User: The target is an F-box associated domain-containing protein from Caenorhabditis nigoni.

Target sequence: MEESNFKYRLKDCEHLDVGGSVQWLDTDDFLKRNPKMKRLHLEDLPGEQINDLLKQWINGEGIDLKNMLFFNSTGYPDDVIFDGIVTMETKLTEEQAKHMFGDWDVGGITVDIQRQIDGQVATVHINSEGCFIEKWSEERLDEL

Starting binder: SRFLVESKDFPAFEVEYPKKNLKESHMLDVLPYMLDELIKHGVIKEGDAIEANVRFINGKIEIIIFLGDLEIVIRQQ

All structures and binding effects here are computed, not measured.

What happens if the binder takes glutamate 24 to arginine, aspartate 29 to leucine and asparagine 53 to aspartate?

Reply: Predicted affinity is much lower, and no reliable complex emerges. Originally, helix residues Glu24 and Asp29 only graze the target, as does strand residue Asn53. An aspartate at 53 might repel the target's nearby Asp17, though any of the three could be responsible.

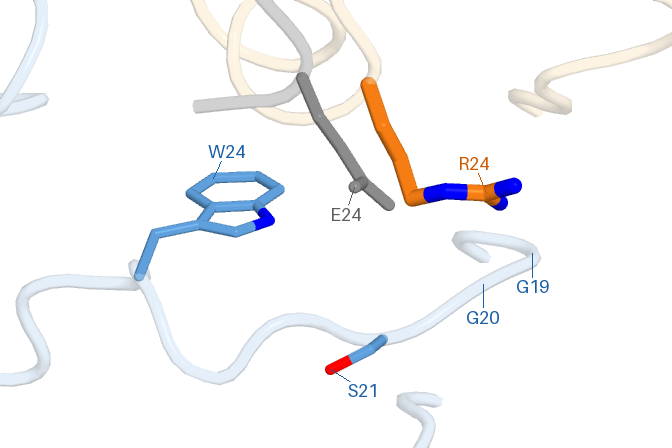
Glutamate 24 to arginine near the target's Gly20, Ser21 and Trp24, with the old side chain gray, the new one orange and target residues blue. In every panel, a dashed line is a polar contact in that particular model; a bond that most other predictions lack is treated as absent in the text.

User: What about serine 25 to alanine, leucine 31 to histidine and valine 54 to isoleucine?

Reply: This scores far below the starting design, with no dependable pose. Ser25 and Leu31 rest against the target's Trp24 and Leu10 respectively, while Val54 forms backbone hydrogen bonds with its Asp17 and Gly19. Polar histidine may be a poor partner for Leu10.

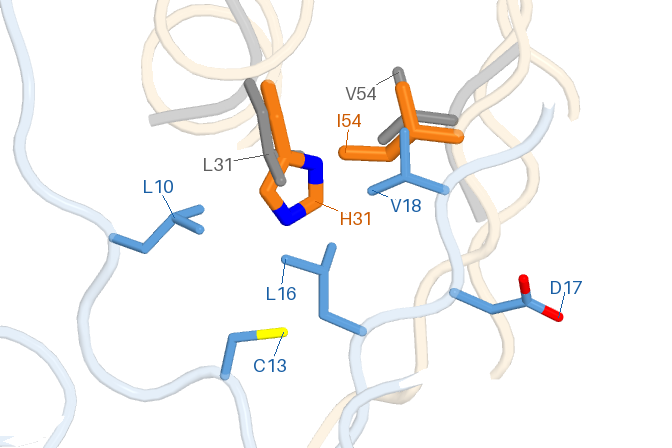
Valine 54 to isoleucine and leucine 31 to histidine, with the target's Leu10, Leu16, Asp17 and Val18.

User: And glutamate 24 to valine with phenylalanine 56 to tyrosine?

Reply: The design underperforms badly in silico and cannot be placed with confidence. Both original residues merely brush the target, so their contacts don't explain the drop.

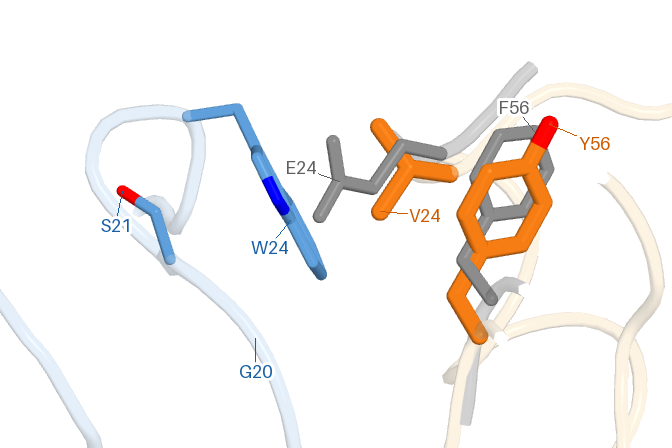
Glutamate 24 to valine and phenylalanine 56 to tyrosine, with the target's Gly20, Ser21 and Trp24.

User: How about proline 32 to alanine and isoleucine 50 to valine?

Reply: This is predicted to bind more tightly and becomes the current lead. Position 32 trades the target's Leu10 for Tyr8, and removing proline may steady the helix. In the loop, Val50 keeps isoleucine's contact with the target's Cys13 and backbone bond to Glu14, adding backbone bonds to Asp12 and His15. Either substitution could be helping.

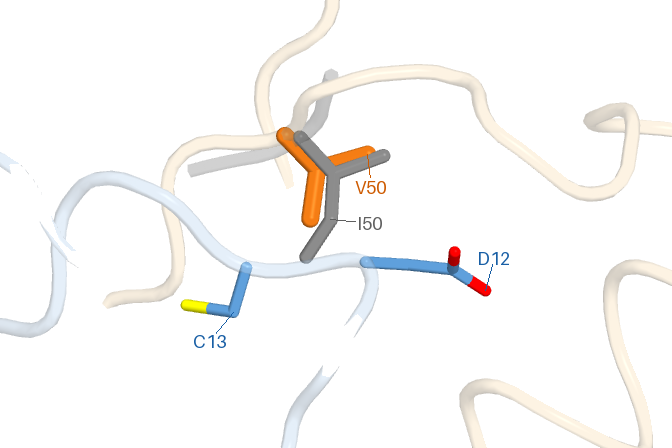
Isoleucine 50 to valine beside the target's Asp12 and Cys13.

User: From there, serine 25 to threonine and alanine 32 to leucine?

Reply: It scores far below the current lead, and its pose is uncertain. Ser25 and Ala32 sit against the target's Trp24 and Tyr8, where larger side chains may not fit.

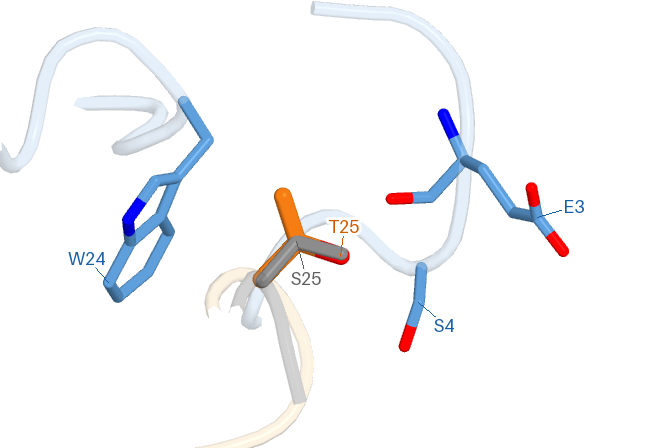
Serine 25 to threonine, laid onto the earlier design's pose, with the target's Glu3, Ser4 and Trp24.

User: What of methionine 27 to tyrosine and glutamate 51 to asparagine?

Reply: Expect a much weaker binder. Met27, in the helix, touches the target's Val18 and Trp24, but tyrosine keeps only Val18. The binder's Leu28 also loses Trp24, although Glu24 picks it up. Position 51 stays against the target's His15, so disturbed hydrophobic packing seems the likelier cause.

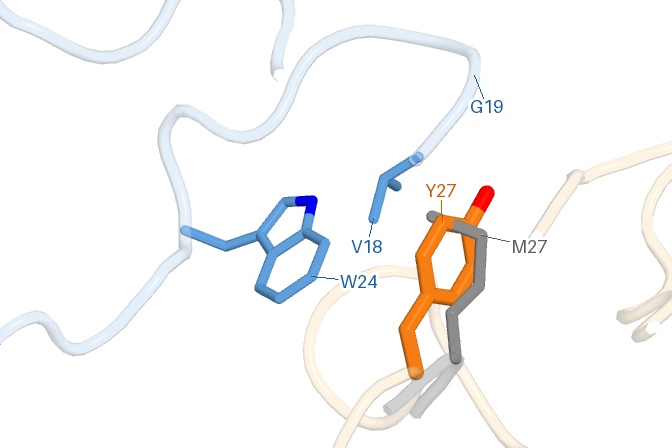
Methionine 27 to tyrosine near the target's Val18, Gly19 and Trp24.

User: Next, glutamate 24 to aspartate, histidine 26 to serine and asparagine 53 to glycine?

Reply: Predicted affinity falls sharply, with no trustworthy pose. In the current lead, His26 leans on the target's Ser4, while the other two make only glancing contact. Serine may be too short to reach, and glycine could loosen the binder's strand.

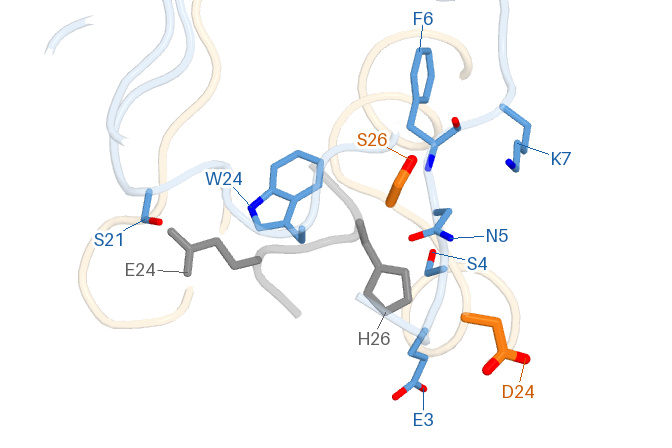
Glutamate 24 to aspartate and histidine 26 to serine, laid onto the earlier design's pose, with the target's Ser4, Ser21 and Trp24.

User: Suppose we take leucine 28 to tryptophan and glutamate 51 to tyrosine?

Reply: That design is predicted to bind far more weakly, and its placement is unresolved. Leu28 nestles among the target's Phe6, Leu16 and Trp24, a space tryptophan could overfill. The tyrosine, replacing a contact with the target's His15, may also contribute.

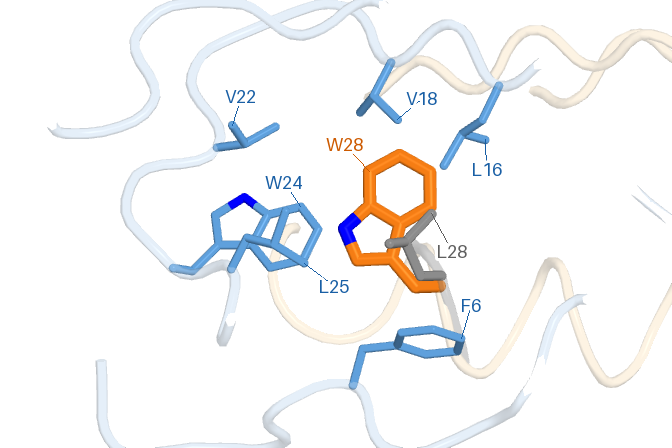
Leucine 28 to tryptophan, laid onto the earlier design's pose, among the target's Phe6, Leu16 and Trp24.

User: And alanine 32 to isoleucine with aspartate 48 to alanine?

Reply: It underperforms the current lead by a wide margin in silico, without a reliable pose. Loop residue Asp48 only skims the target's Asp12, whereas Ala32 meets its Tyr8. As with leucine, position 32 may lack room for a branched side chain.

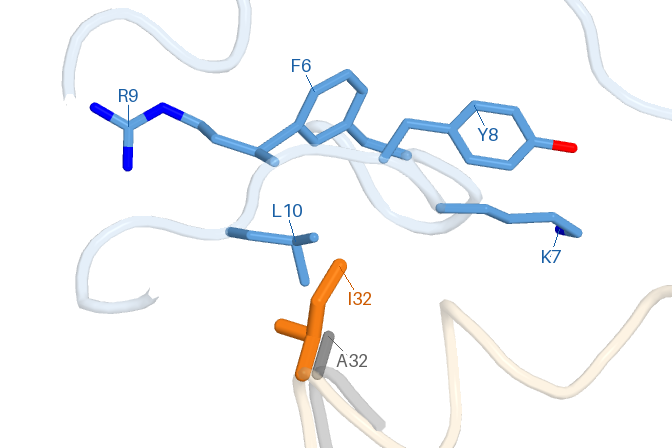
Alanine 32 to isoleucine beside the target's Phe6, Tyr8 and Leu10.

User: What about glutamate 51 to methionine and arginine 55 to phenylalanine?

Reply: Predicted affinity is higher, and both strand substitutions carry into the current lead. Met51 keeps the contact with the target's His15. Phe55 stays on the target's Gly19 but gives up arginine's salt bridge and hydrogen bond to Asp17. Nonpolar packing may more than repay that loss, since a glycine leaves room for a flat ring.

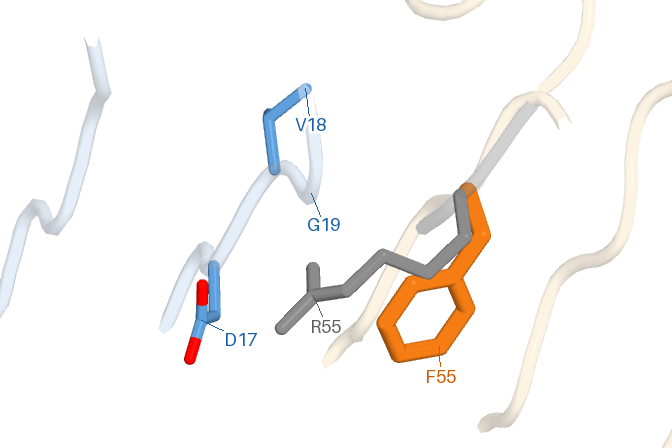
Arginine 55 to phenylalanine by the target's Asp17, Val18 and Gly19.

User: Then glutamate 37 to glutamine, alanine 49 to proline and asparagine 53 to phenylalanine?

Reply: This outperforms the current lead in silico and replaces it. Phe53 lies against the target's Asp17, which asparagine hardly reached. Pro49 retains the contact with the target's Glu14 and may stiffen the loop. Helix position 37 has no steady contact either way, while the binder's Asp36 gains the target's Phe6. No single substitution can be credited.

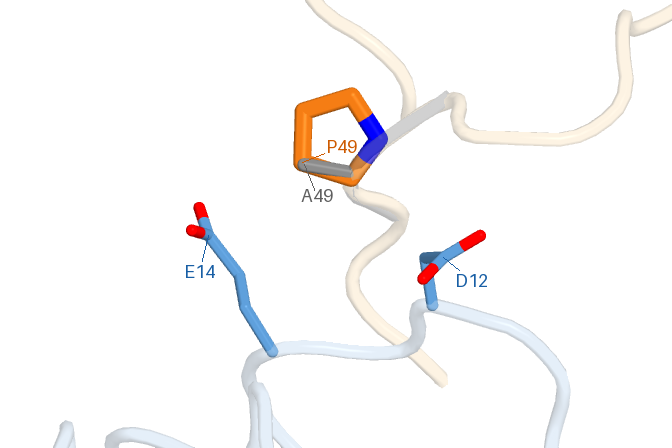
Alanine 49 to proline near the target's Asp12 and Glu14.

User: How do glutamate 24 to phenylalanine and aspartate 29 to asparagine fare?

Reply: They score far below the current lead and yield no convincing complex. Glu24 only grazes the target's Trp24, and Asp29 its Lys7 and Tyr8. Such light contacts leave the result unexplained.

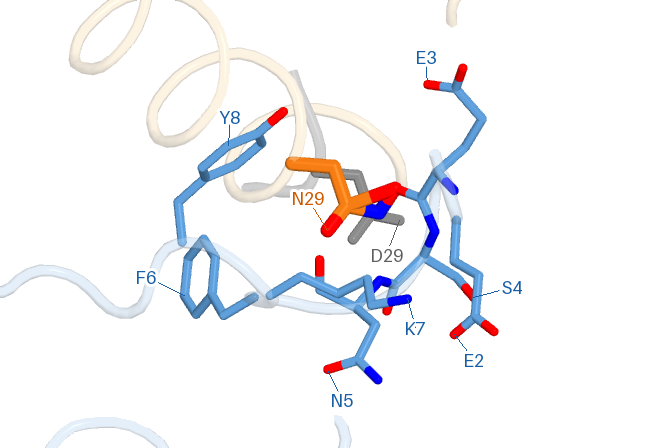
Aspartate 29 to asparagine near the target's Phe6, Lys7 and Tyr8.

User: And aspartate 36 to leucine with methionine 51 to glutamine?

Reply: The design is expected to be a much weaker binder. Asp36 touches the target's Phe6 and forms a salt bridge with Lys11; leucine makes no lasting contact. The binder's Leu35 and Ile39 lose Lys11 too, and Leu35 loses Leu10, suggesting this stretch of helix loosens. Gln51 still meets the target's His15, now joined by Phe53.

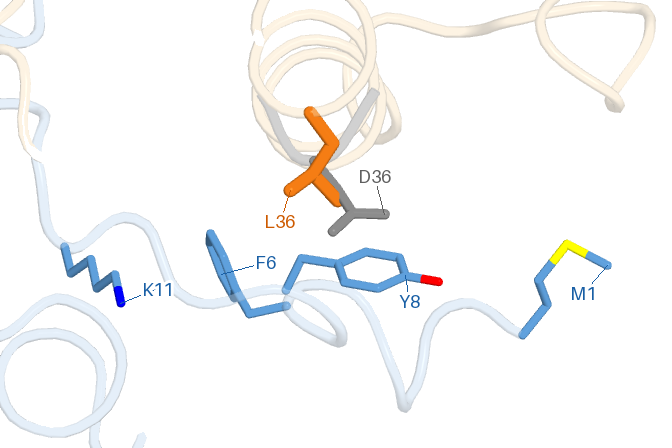
Aspartate 36 to leucine with the target's Phe6, Tyr8 and Lys11.

User: What about aspartate 36 to asparagine and phenylalanine 53 to leucine?

Reply: Predicted affinity is far lower. Although similar in size to aspartate, uncharged Asn36 holds neither the target's Lys11 nor its Phe6, and neighboring helix contacts with both disappear. Leu53 scarcely reaches the target's Asp17, so both helix and strand lose packing.

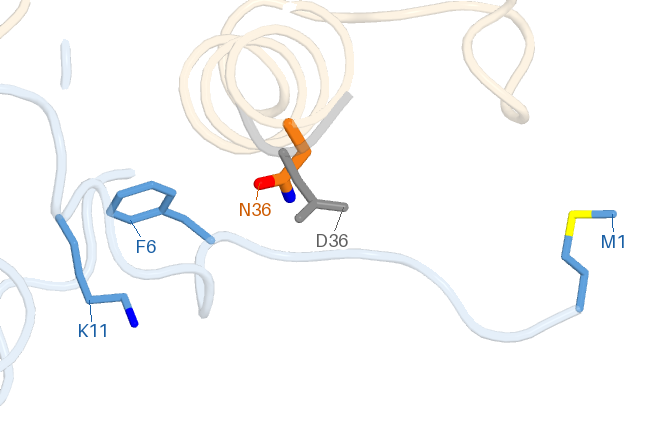
Aspartate 36 to asparagine with the target's Met1, Phe6 and Lys11.

User: Now glutamate 24 to proline, aspartate 48 to phenylalanine and alanine 52 to valine?

Reply: This is predicted to bind much more weakly. Positions 24 and 48 remain peripheral. Val52 keeps the strand's backbone bonds to the target's His15 and Asp17 and adds contacts with Cys13 and Leu16, yet the binder's Leu35, Asp36 and Ile39 lose packing against Lys11. The extra bulk may nudge the helix away.

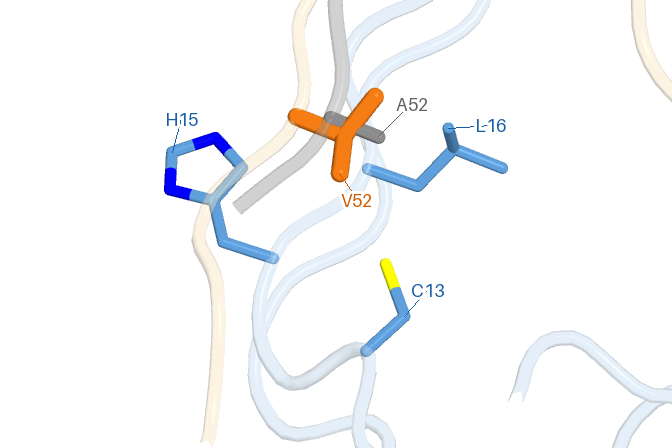
Alanine 52 to valine against the target's Cys13, His15 and Leu16.

User: And methionine 27 to isoleucine with aspartate 48 to glycine?

Reply: It scores far below the current lead. Ile27 keeps the target's Trp24 but loses Val18, the reverse of tyrosine, suggesting that flexible methionine is better at spanning both. The helix gains contacts with the target's Tyr8 and Trp24, but Ala32 leaves Phe6 and Leu35 leaves Leu10 and Lys11. Position 48 stays marginal.

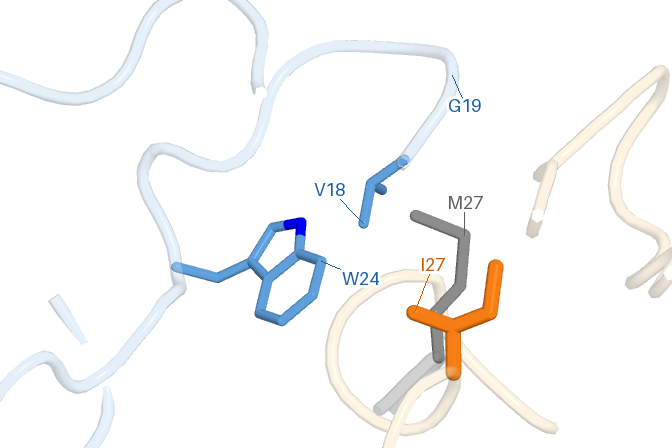
Methionine 27 to isoleucine near the target's Val18, Gly19 and Trp24.

User: What about aspartate 48 to lysine and alanine 52 to phenylalanine?

Reply: In silico it underperforms heavily, with no credible pose. Asp48 hardly meets the target, but Ala52 lies within the backbone pairing to its His15 and Asp17. A ring there could crowd the interface, consistent with the valine result.

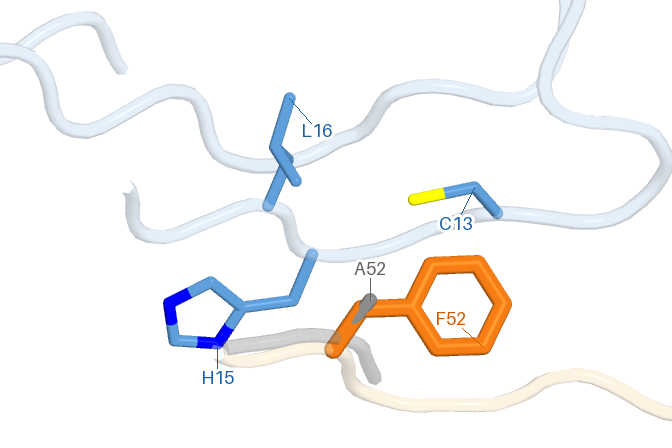
Alanine 52 to phenylalanine beside the target's Cys13, His15 and Leu16.

User: And tyrosine 17 to phenylalanine, leucine 35 to glutamine and aspartate 36 to glutamine?

Reply: Predicted affinity is about the same, so the current lead stays. Strand position 17 newly reaches the target's Phe6. Gln35 gives up the target's Leu10 but keeps Lys11 and hydrogen-bonds to its backbone, while Gln36 trades Phe6 and the salt bridge for Tyr8. The pose shifts: the binder's Ser25 and Leu28 leave Trp24, and its Glu24 engages Gly20 and Ser21. Gains and losses apparently balance.

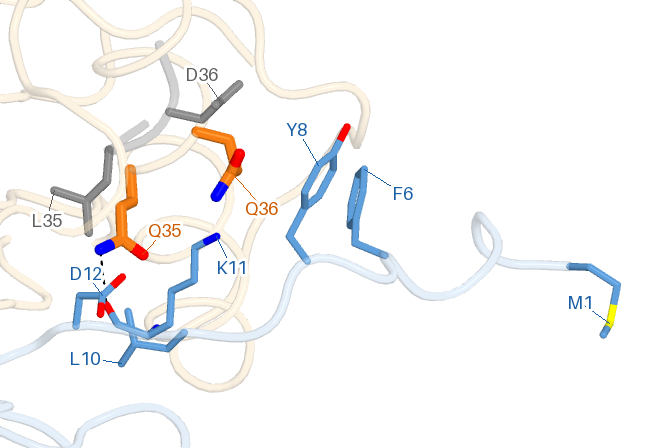
Leucine 35 to glutamine and aspartate 36 to glutamine, with the target's Phe6, Tyr8, Leu10 and Lys11.

User: Which design is best overall, and what does this target want?

Reply: The best combines Ala32, Gln37, Pro49, Val50, Met51, Phe53 and Phe55. It has a confidently modelled interface and is predicted to bind far more tightly than the start.

Final binder: SRFLVESKDFPAFEVEYPKKNLKESHMLDVLAYMLDQLIKHGVIKEGDPVMAFVFFINGKIEIIIFLGDLEIVIRQQ

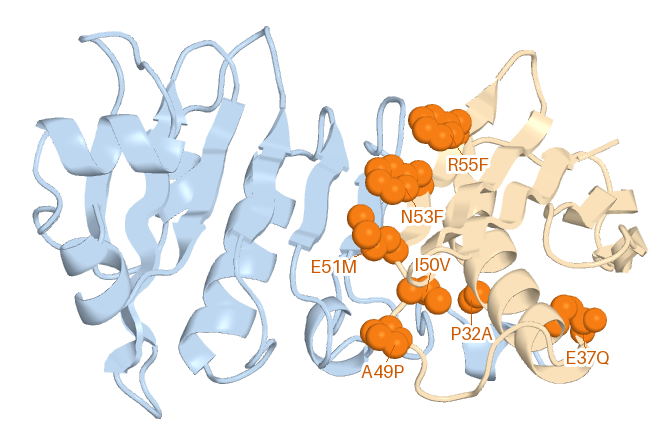
The final complex, with the target pale blue, the binder pale orange and side chains that differ from the start as orange spheres.

The predictions favor a binder loop and strand whose backbone, at positions 47, 50, 52 and 54, bonds to the target between Asp12 and Gly19. They favor nonpolar side chains along it: Pro49 on the target's Glu14, Val50 on Cys13, Met51 on His15, Phe53 on Asp17 and Phe55 on Gly19, with a small alanine at 52.

On the helix, they favor small Ser25 and Ala32, with hydrophobic Met27, Leu28 and Leu31 covering the target's Tyr8, Leu10, Leu16, Val18 and Trp24. The binder's Leu35, Asp36 and Ile39 surround the target's Lys11, although a shifted pose does comparably without the salt bridge.

The predictions argue against extra bulk at binder positions 28, 32 and 52, replacing Met27, and leucine or asparagine at 36. Every design altering Glu24 or Asp48 also fares poorly, despite their slight contacts. Because substitutions always come in groups, each of these preferences remains an inference.